The starting design was a 123-residue nanobody (VHH) that had no well-defined place on its target, a Chlorovirus glutaredoxin.

Target sequence: MFLVFSKDGCKYCAMAIKLLTEMKKDFHVIKLLDVTELNETLFILGITAKTFPQVFMDGDHIGGYTELHEILTKEDNVFEINDDCF

Starting nanobody: EVQLVESGGGLVQPGGSLRLSCAASGFTYSYSWDYWVRQAPGKGLEWVSEISDSGSTIKYADSVEGRFTISRDNAKNTLYLQMNSLRPEDTAVYYCAKLYVDESTPDRFSVSRGQGTLVTVSS

All structures and binding effects here were computed, not measured, so read them as predictions. Numbering runs sequentially along each chain and follows no antibody scheme. Every mutation was in the binder, and each step was compared with the incumbent, the best design up to then.

## Step 1: positions 97 and 111

Alanine 97 to tryptophan and valine 111 to asparagine, both in CDR3, were predicted to make the binder less potent. Neither version settled reliably on the target, so contacts could not explain this. The starting design stayed.

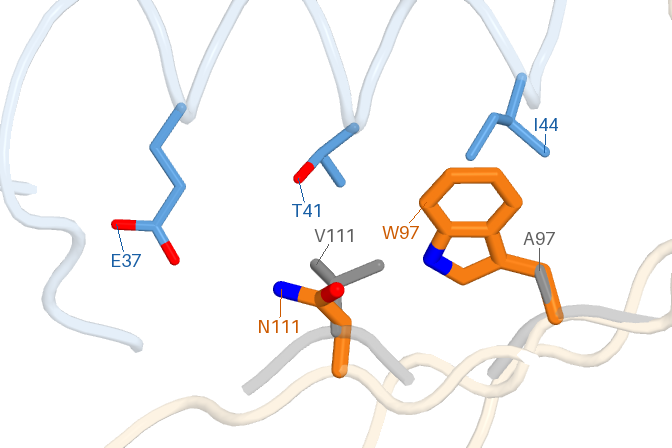
Valine 111 to asparagine and alanine 97 to tryptophan, with the old binder laid onto the new pose: old side chains gray, new ones orange, and target Glu37, Thr41 and Ile44 blue. Dashes in these pictures mark polar contacts in a single prediction; the text counts only contacts that most of the models share.

## Step 2: positions 107 and 112

With aspartate 107 to proline and serine 112 to asparagine in CDR3, modelled binding came out far stronger, and this became the incumbent. The binder now had a defined pose, yet Pro107 made no lasting contact and Asn112 only grazed target Ile44. The benefit may have been indirect, through loop shape, and neither mutation could be credited alone.

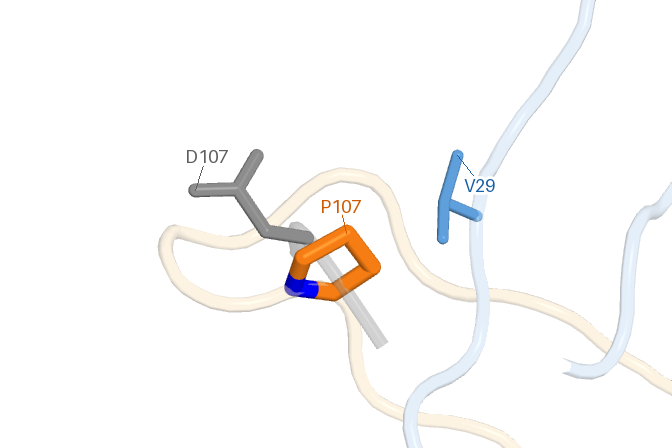
Aspartate 107 to proline, shown with target Val29.

## Step 3: positions 35 and 57

Tyrosine 35 to tryptophan in CDR1 and threonine 57 to glutamine in CDR2 gave weaker computed binding. Tyr35 had rested on target Leu45 and hydrogen-bonded to the target's Gly59 backbone, while Thr57 hydrogen-bonded to target Asp58. The variant sat differently, with Trp35 on target His28 and Gln57 lying against target Leu33 and hydrogen-bonding to target Glu37. That was apparently a poor exchange.

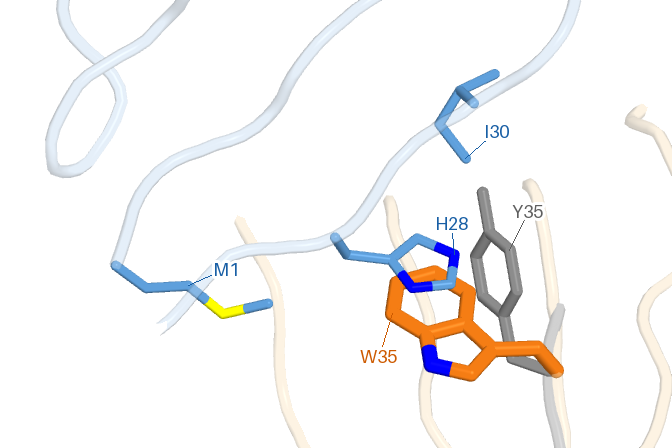
Tyrosine 35 to tryptophan with target Met1, His28 and Ile30, the old binder superimposed on the new pose.

## Step 4: positions 33 and 97

Tryptophan 33 to arginine in CDR1, with alanine 97 to phenylalanine, brought a large loss of predicted affinity. Trp33 had covered target Met1, Leu3, Asp58 and Gly59, and Ala97 had just reached target Ile44 and Leu45. No reliable pose remained. Losing a broad aromatic face, crowding a small site, or both could have been responsible.

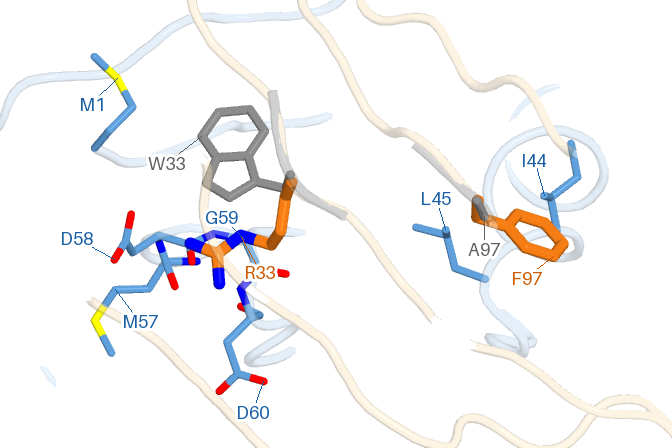
Tryptophan 33 to arginine and alanine 97 to phenylalanine, overlaid on the earlier pose, with target Met1, Ile44, Leu45 and Met57 through Asp60.

## Step 5: positions 31 and 54

When tyrosine 31 to valine (CDR1) and serine 54 to lysine (CDR2) were introduced, binding was predicted to weaken. Tyr31 had lain against target Met1 and His28, whereas Val31 hardly reached Met1. Ser54 had brushed target Asp58, but Lys54 found no steady partner despite its complementary charge. Binder Phe109 picked up target Leu3, seemingly too little to offset Thr57 losing target Asp58 and Leu99 losing target Phe56.

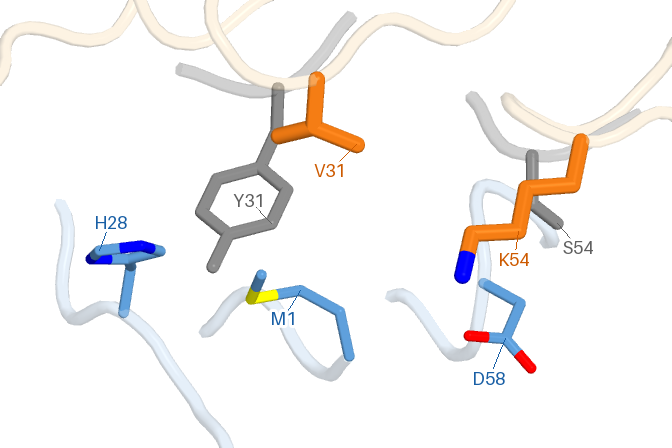
Tyrosine 31 to valine and serine 54 to lysine, with target Met1, His28 and Asp58.

## Step 6: positions 31 and 101

Tyrosine 31 to serine and valine 101 to glutamine (CDR3) were expected to leave the binder less potent. Ser31 only skimmed target Met1, and Gln101 traded valine's packing on target Leu3 for a faint touch of target His28. Binder Phe109 gained both of those residues, but Thr57 and Leu99 lost the same contacts as in step 5. Polar replacements probably suited this rather greasy patch poorly.

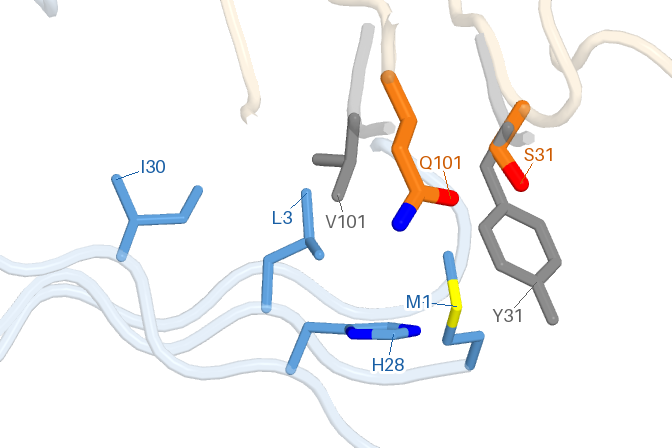
Tyrosine 31 to serine and valine 101 to glutamine, with target Met1, Leu3, His28 and Ile30.

## Step 7: positions 110 and 111

With serine 110 to glycine and valine 111 to leucine in CDR3, predicted binding came out far stronger, and both were kept. Val111 already sat on Thr41, Ile44 and Leu45 of a target helix, and the longer leucine also reached target Leu42. Position 110 had no steady contact before or after. Leucine plausibly fitted the helix better, though glycine may also have let the loop adjust.

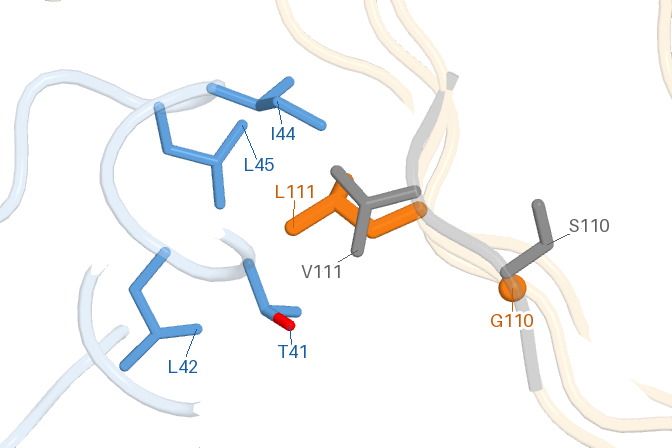
Valine 111 to leucine and serine 110 to glycine, with target Thr41, Leu42, Ile44 and Leu45.

## Step 8: positions 99 and 109

For leucine 99 to tyrosine and phenylalanine 109 to methionine, both in CDR3, computed binding was far weaker. Leu99 had nestled against target Leu3 and Phe56, and Phe109 against target Ile30, but the variant could not be placed with confidence. Tyrosine may have been too bulky or polar at 99, or the ring may have been missed at 109.

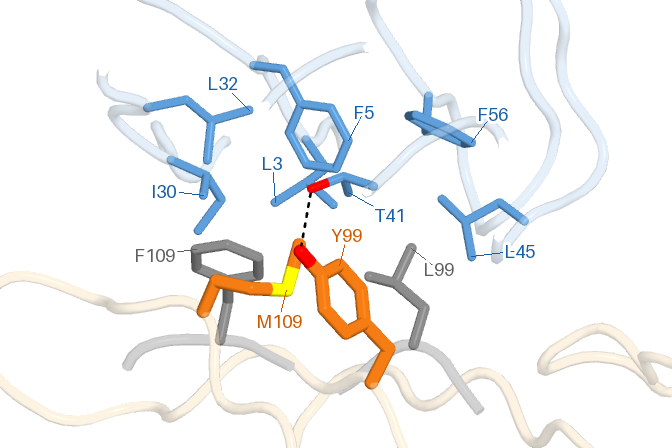
Phenylalanine 109 to methionine and leucine 99 to tyrosine, with target residues including Leu3, Phe5, Ile30 and Phe56.

## Step 9: positions 107 and 109

Proline 107 to tyrosine with phenylalanine 109 to tryptophan produced a gain in predicted affinity and a new incumbent. Where Phe109 had met only Ile30 on the target, Trp109 spread across target Phe5, Ile30, Leu32 and Thr41, although Leu111 let go of target Leu42. Tyr107, like the proline, made no stable contact. The larger ring was the likelier explanation, but it was not tested alone.

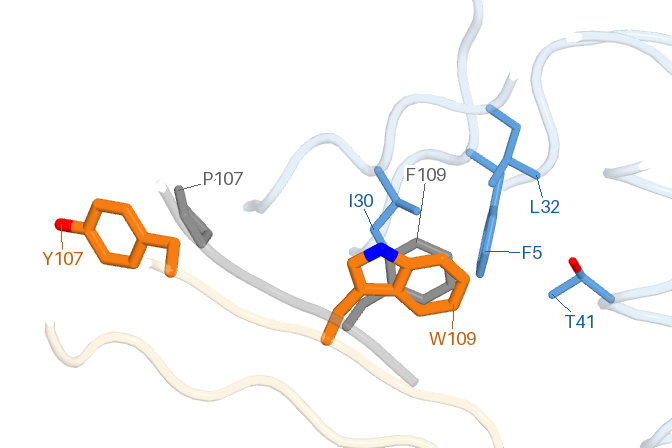
Phenylalanine 109 to tryptophan and proline 107 to tyrosine, with target Phe5, Ile30, Leu32 and Thr41.

## Step 10: positions 109 and 111

When tryptophan 109 to phenylalanine and leucine 111 to valine restored the original residues, binding was predicted to weaken. Phe109 held target Ile30 and Leu32 but missed Phe5 and Thr41. Val111 touched the same helix residues as leucine, which pointed toward the smaller ring without proving it the cause.

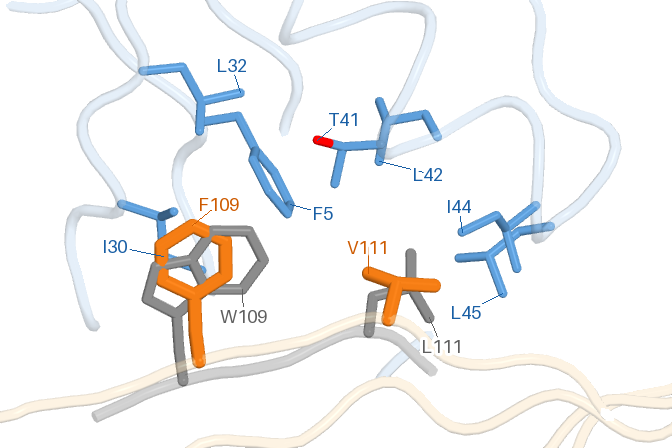
Tryptophan 109 to phenylalanine and leucine 111 to valine, with target residues including Phe5, Ile30, Leu32 and Thr41.

## Step 11: positions 35 and 109

Tyrosine 35 to glycine and tryptophan 109 to isoleucine rendered the modelled binder far less potent. Tyr35 had packed against target Leu45 and Gly59, hydrogen-bonding to the latter's backbone, while Trp109 covered the patch around target Phe5. Without these rings the pose became uncertain, suggesting that at least one was an anchor.

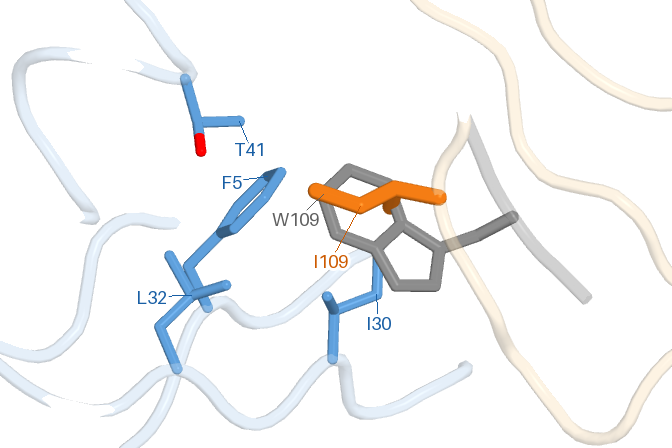
Tryptophan 109 to isoleucine, with target Phe5, Ile30, Leu32 and Thr41.

## Step 12: positions 52 and 103

With serine 52 to arginine (CDR2) and glutamate 103 to histidine (CDR3), predicted binding came out weaker. The contacts did not readily explain it. Arg52 turned a marginal touch of target Asp58 into a salt bridge, Trp33 gained a hydrogen bond to that residue's backbone, and His103 kept glutamate's packing and hydrogen bond with target His28. The visible cost was Leu99 leaving target Phe56.

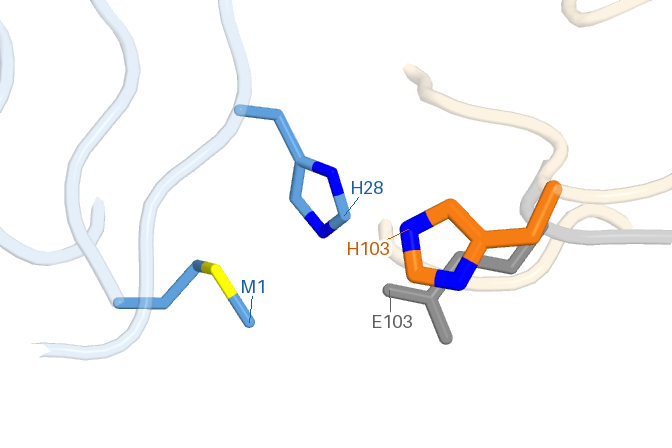
Glutamate 103 to histidine, with target Met1 and His28.

## Step 13: positions 50 and 99

Glutamate 50 to arginine (CDR2) and leucine 99 to isoleucine gave far weaker computed binding. Glu50 had sat against the like-charged target Asp60, so Arg50 looked sensible, packing on target Gly59 and Asp60 and hydrogen-bonding to the Asp58 backbone. However, Ile99, while keeping target Phe56, swapped target Leu3 for Leu45, and binder Val101 lost Leu3 too. Disturbed hydrophobic packing may have outweighed the better charge match.

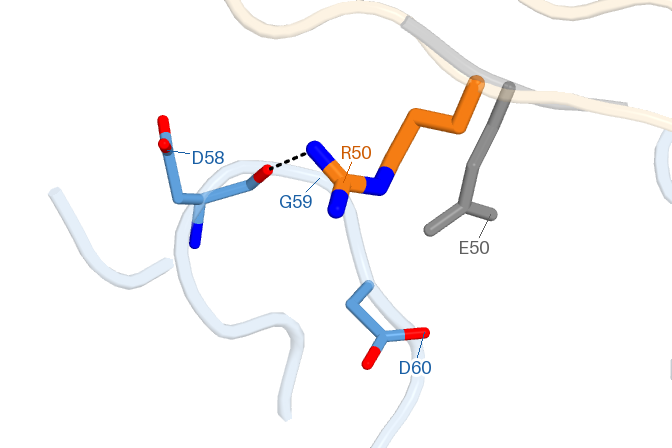
Glutamate 50 to arginine, with target Asp58, Gly59 and Asp60.

## Step 14: positions 35 and 59

Tyrosine 35 to tryptophan with lysine 59 to asparagine (CDR2) led to a large drop in predicted affinity. Trp35 kept tyrosine's contacts and added target Phe56, but Asn59 gave up lysine's salt bridge to target Asp60 and scarcely touched it. Binder Tyr31 gained target His28, while Trp33 lost its hydrogen bond to target Asp58, and the binder's framework Val37 and Leu45 lost target Leu45 and Ile44, respectively. Either the missing charge or the bulkier ring could have done the damage.

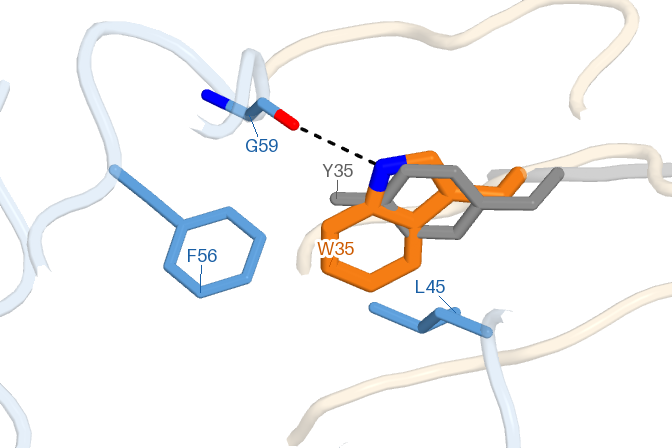
Tyrosine 35 to tryptophan, with target Leu45, Phe56 and Gly59.

## Step 15: positions 108 and 109

Once arginine 108 to glycine and tryptophan 109 to proline went into CDR3, binding was expected to weaken. Arg108 had lacked a steady partner, whereas Gly108 and binder Pro106 now made backbone-to-backbone hydrogen bonds with target Lys31. Tyr107 also leaned on that lysine, and Leu99 reached target Phe5. But Pro109 merely brushed tryptophan's patch, Glu50 came off target Asp60, and Glu103 lost its hydrogen bond to target His28. The new backbone pairing apparently could not compensate.

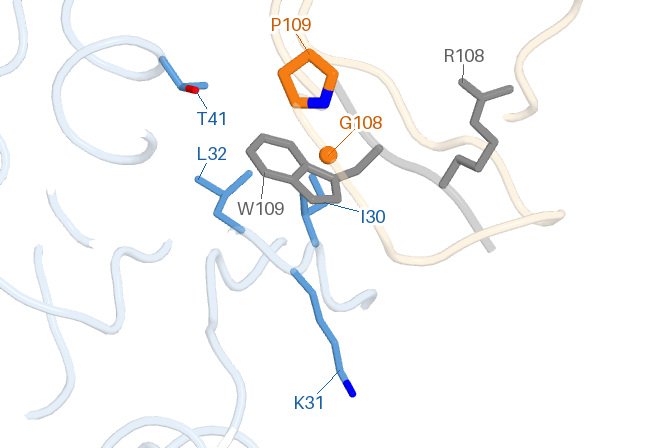
Tryptophan 109 to proline and arginine 108 to glycine with target Ile30, Lys31, Leu32 and Thr41, the old binder laid onto the new pose.

## Step 16: positions 109 and 111

Tryptophan 109 to tyrosine and leucine 111 to valine were predicted to lower potency. Tyr109 kept target Ile30 and Leu32 and hydrogen-bonded to the target's Lys31 backbone, Tyr107 gained a hydrogen bond to target His28, and Val111 retained leucine's partners. As in step 10, position 109 lost target Phe5 and Thr41, and the added polar contacts seemed a poor substitute.

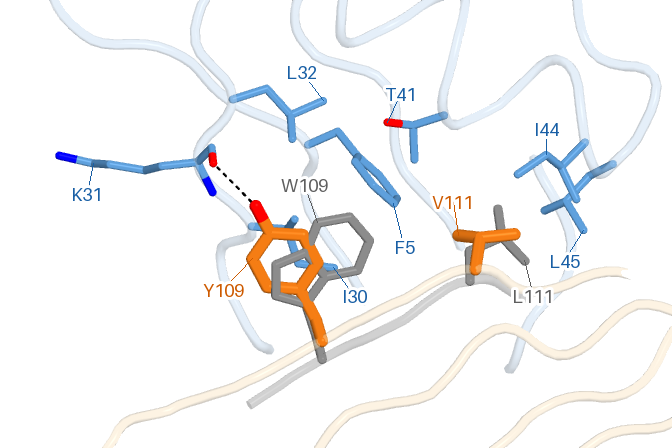
Tryptophan 109 to tyrosine and leucine 111 to valine, with target residues including Phe5, Ile30, Lys31 and Thr41.

## Step 17: positions 31 and 103

With tyrosine 31 to valine and glutamate 103 to glutamine, modelled binding came out about equal, and the incumbent stayed. Val31 still packed on target Met1, while Gln103 gave up glutamate's hold on target His28 and only grazed Met1. Neither original side chain seemed essential here, so the losses in steps 5 and 6 may have reflected the accompanying mutations or the earlier CDR3.

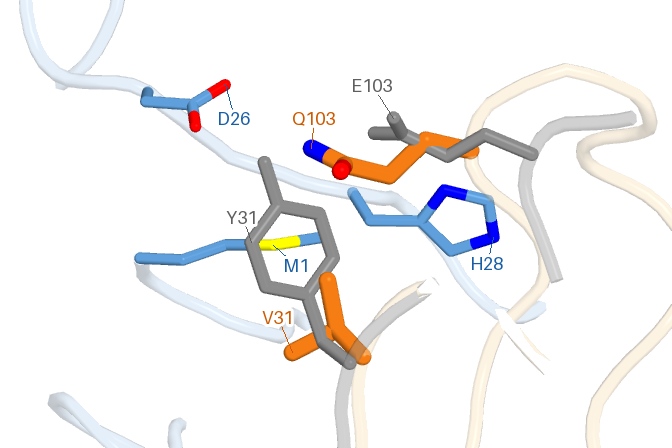
Tyrosine 31 to valine and glutamate 103 to glutamine, with target Met1, Asp26 and His28.

## Step 18: positions 31 and 97

For tyrosine 31 to leucine and alanine 97 to tyrosine, computed binding was far weaker. Tyr31 had rested on target Met1, with Ala97 just touching the target helix, and the variant had no dependable pose. Since position 31 had tolerated valine in step 17, crowding at 97 was the stronger suspect.

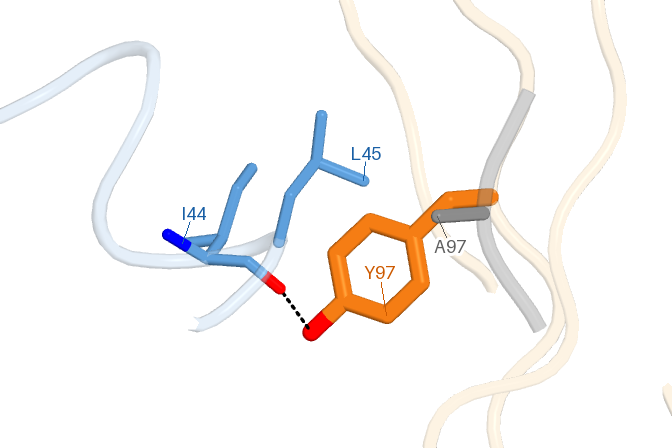
Alanine 97 to tyrosine, with target Ile44 and Leu45.

## The overall best design

The best design came from step 9, with a confidently modelled interface and far better predicted binding than the start. Its changes all lay in CDR3: aspartate 107 to tyrosine (by way of proline), phenylalanine 109 to tryptophan, serine 110 to glycine, valine 111 to leucine and serine 112 to asparagine.

Final sequence: EVQLVESGGGLVQPGGSLRLSCAASGFTYSYSWDYWVRQAPGKGLEWVSEISDSGSTIKYADSVEGRFTISRDNAKNTLYLQMNSLRPEDTAVYYCAKLYVDESTPYRWGLNRGQGTLVTVSS

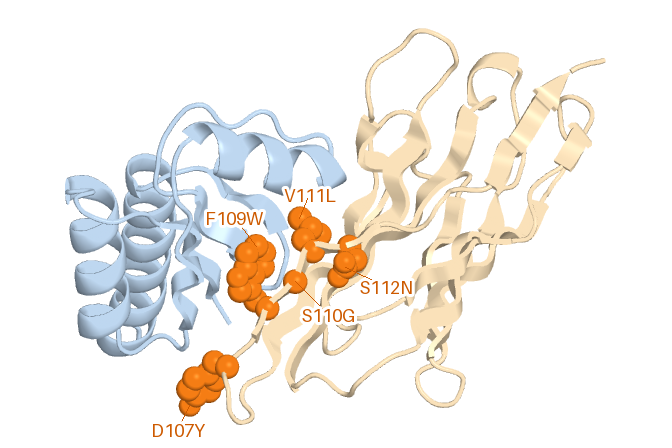
The whole final complex, target pale blue and binder pale orange, with side chains that differ from the start as orange spheres.

## What this target wants

The predictions favored broad hydrophobic coverage of the target's strands and neighboring helix. In CDR3, that meant tryptophan at 109 over target Phe5, Ile30, Leu32 and Thr41, leucine at 111 on the helix, and aliphatic Leu99 and Val101 around target Leu3. The binder's framework Val37, Leu45 and Arg113 added packing on the helix.

Around the target's Asp58 to Asp60 stretch, the predictions favored keeping the binder's Trp33 and Tyr35, aromatics that both packed and hydrogen-bonded, and a positive Lys59 opposite target Asp60. Binder positions 31 and 103 looked more forgiving.

They argued against aromatic bulk at 97, smaller side chains at 109, tryptophan or glycine at 35, and polar contacts gained at the expense of hydrophobic packing. Because mutations always came in pairs, each of these single-position preferences remained an inference.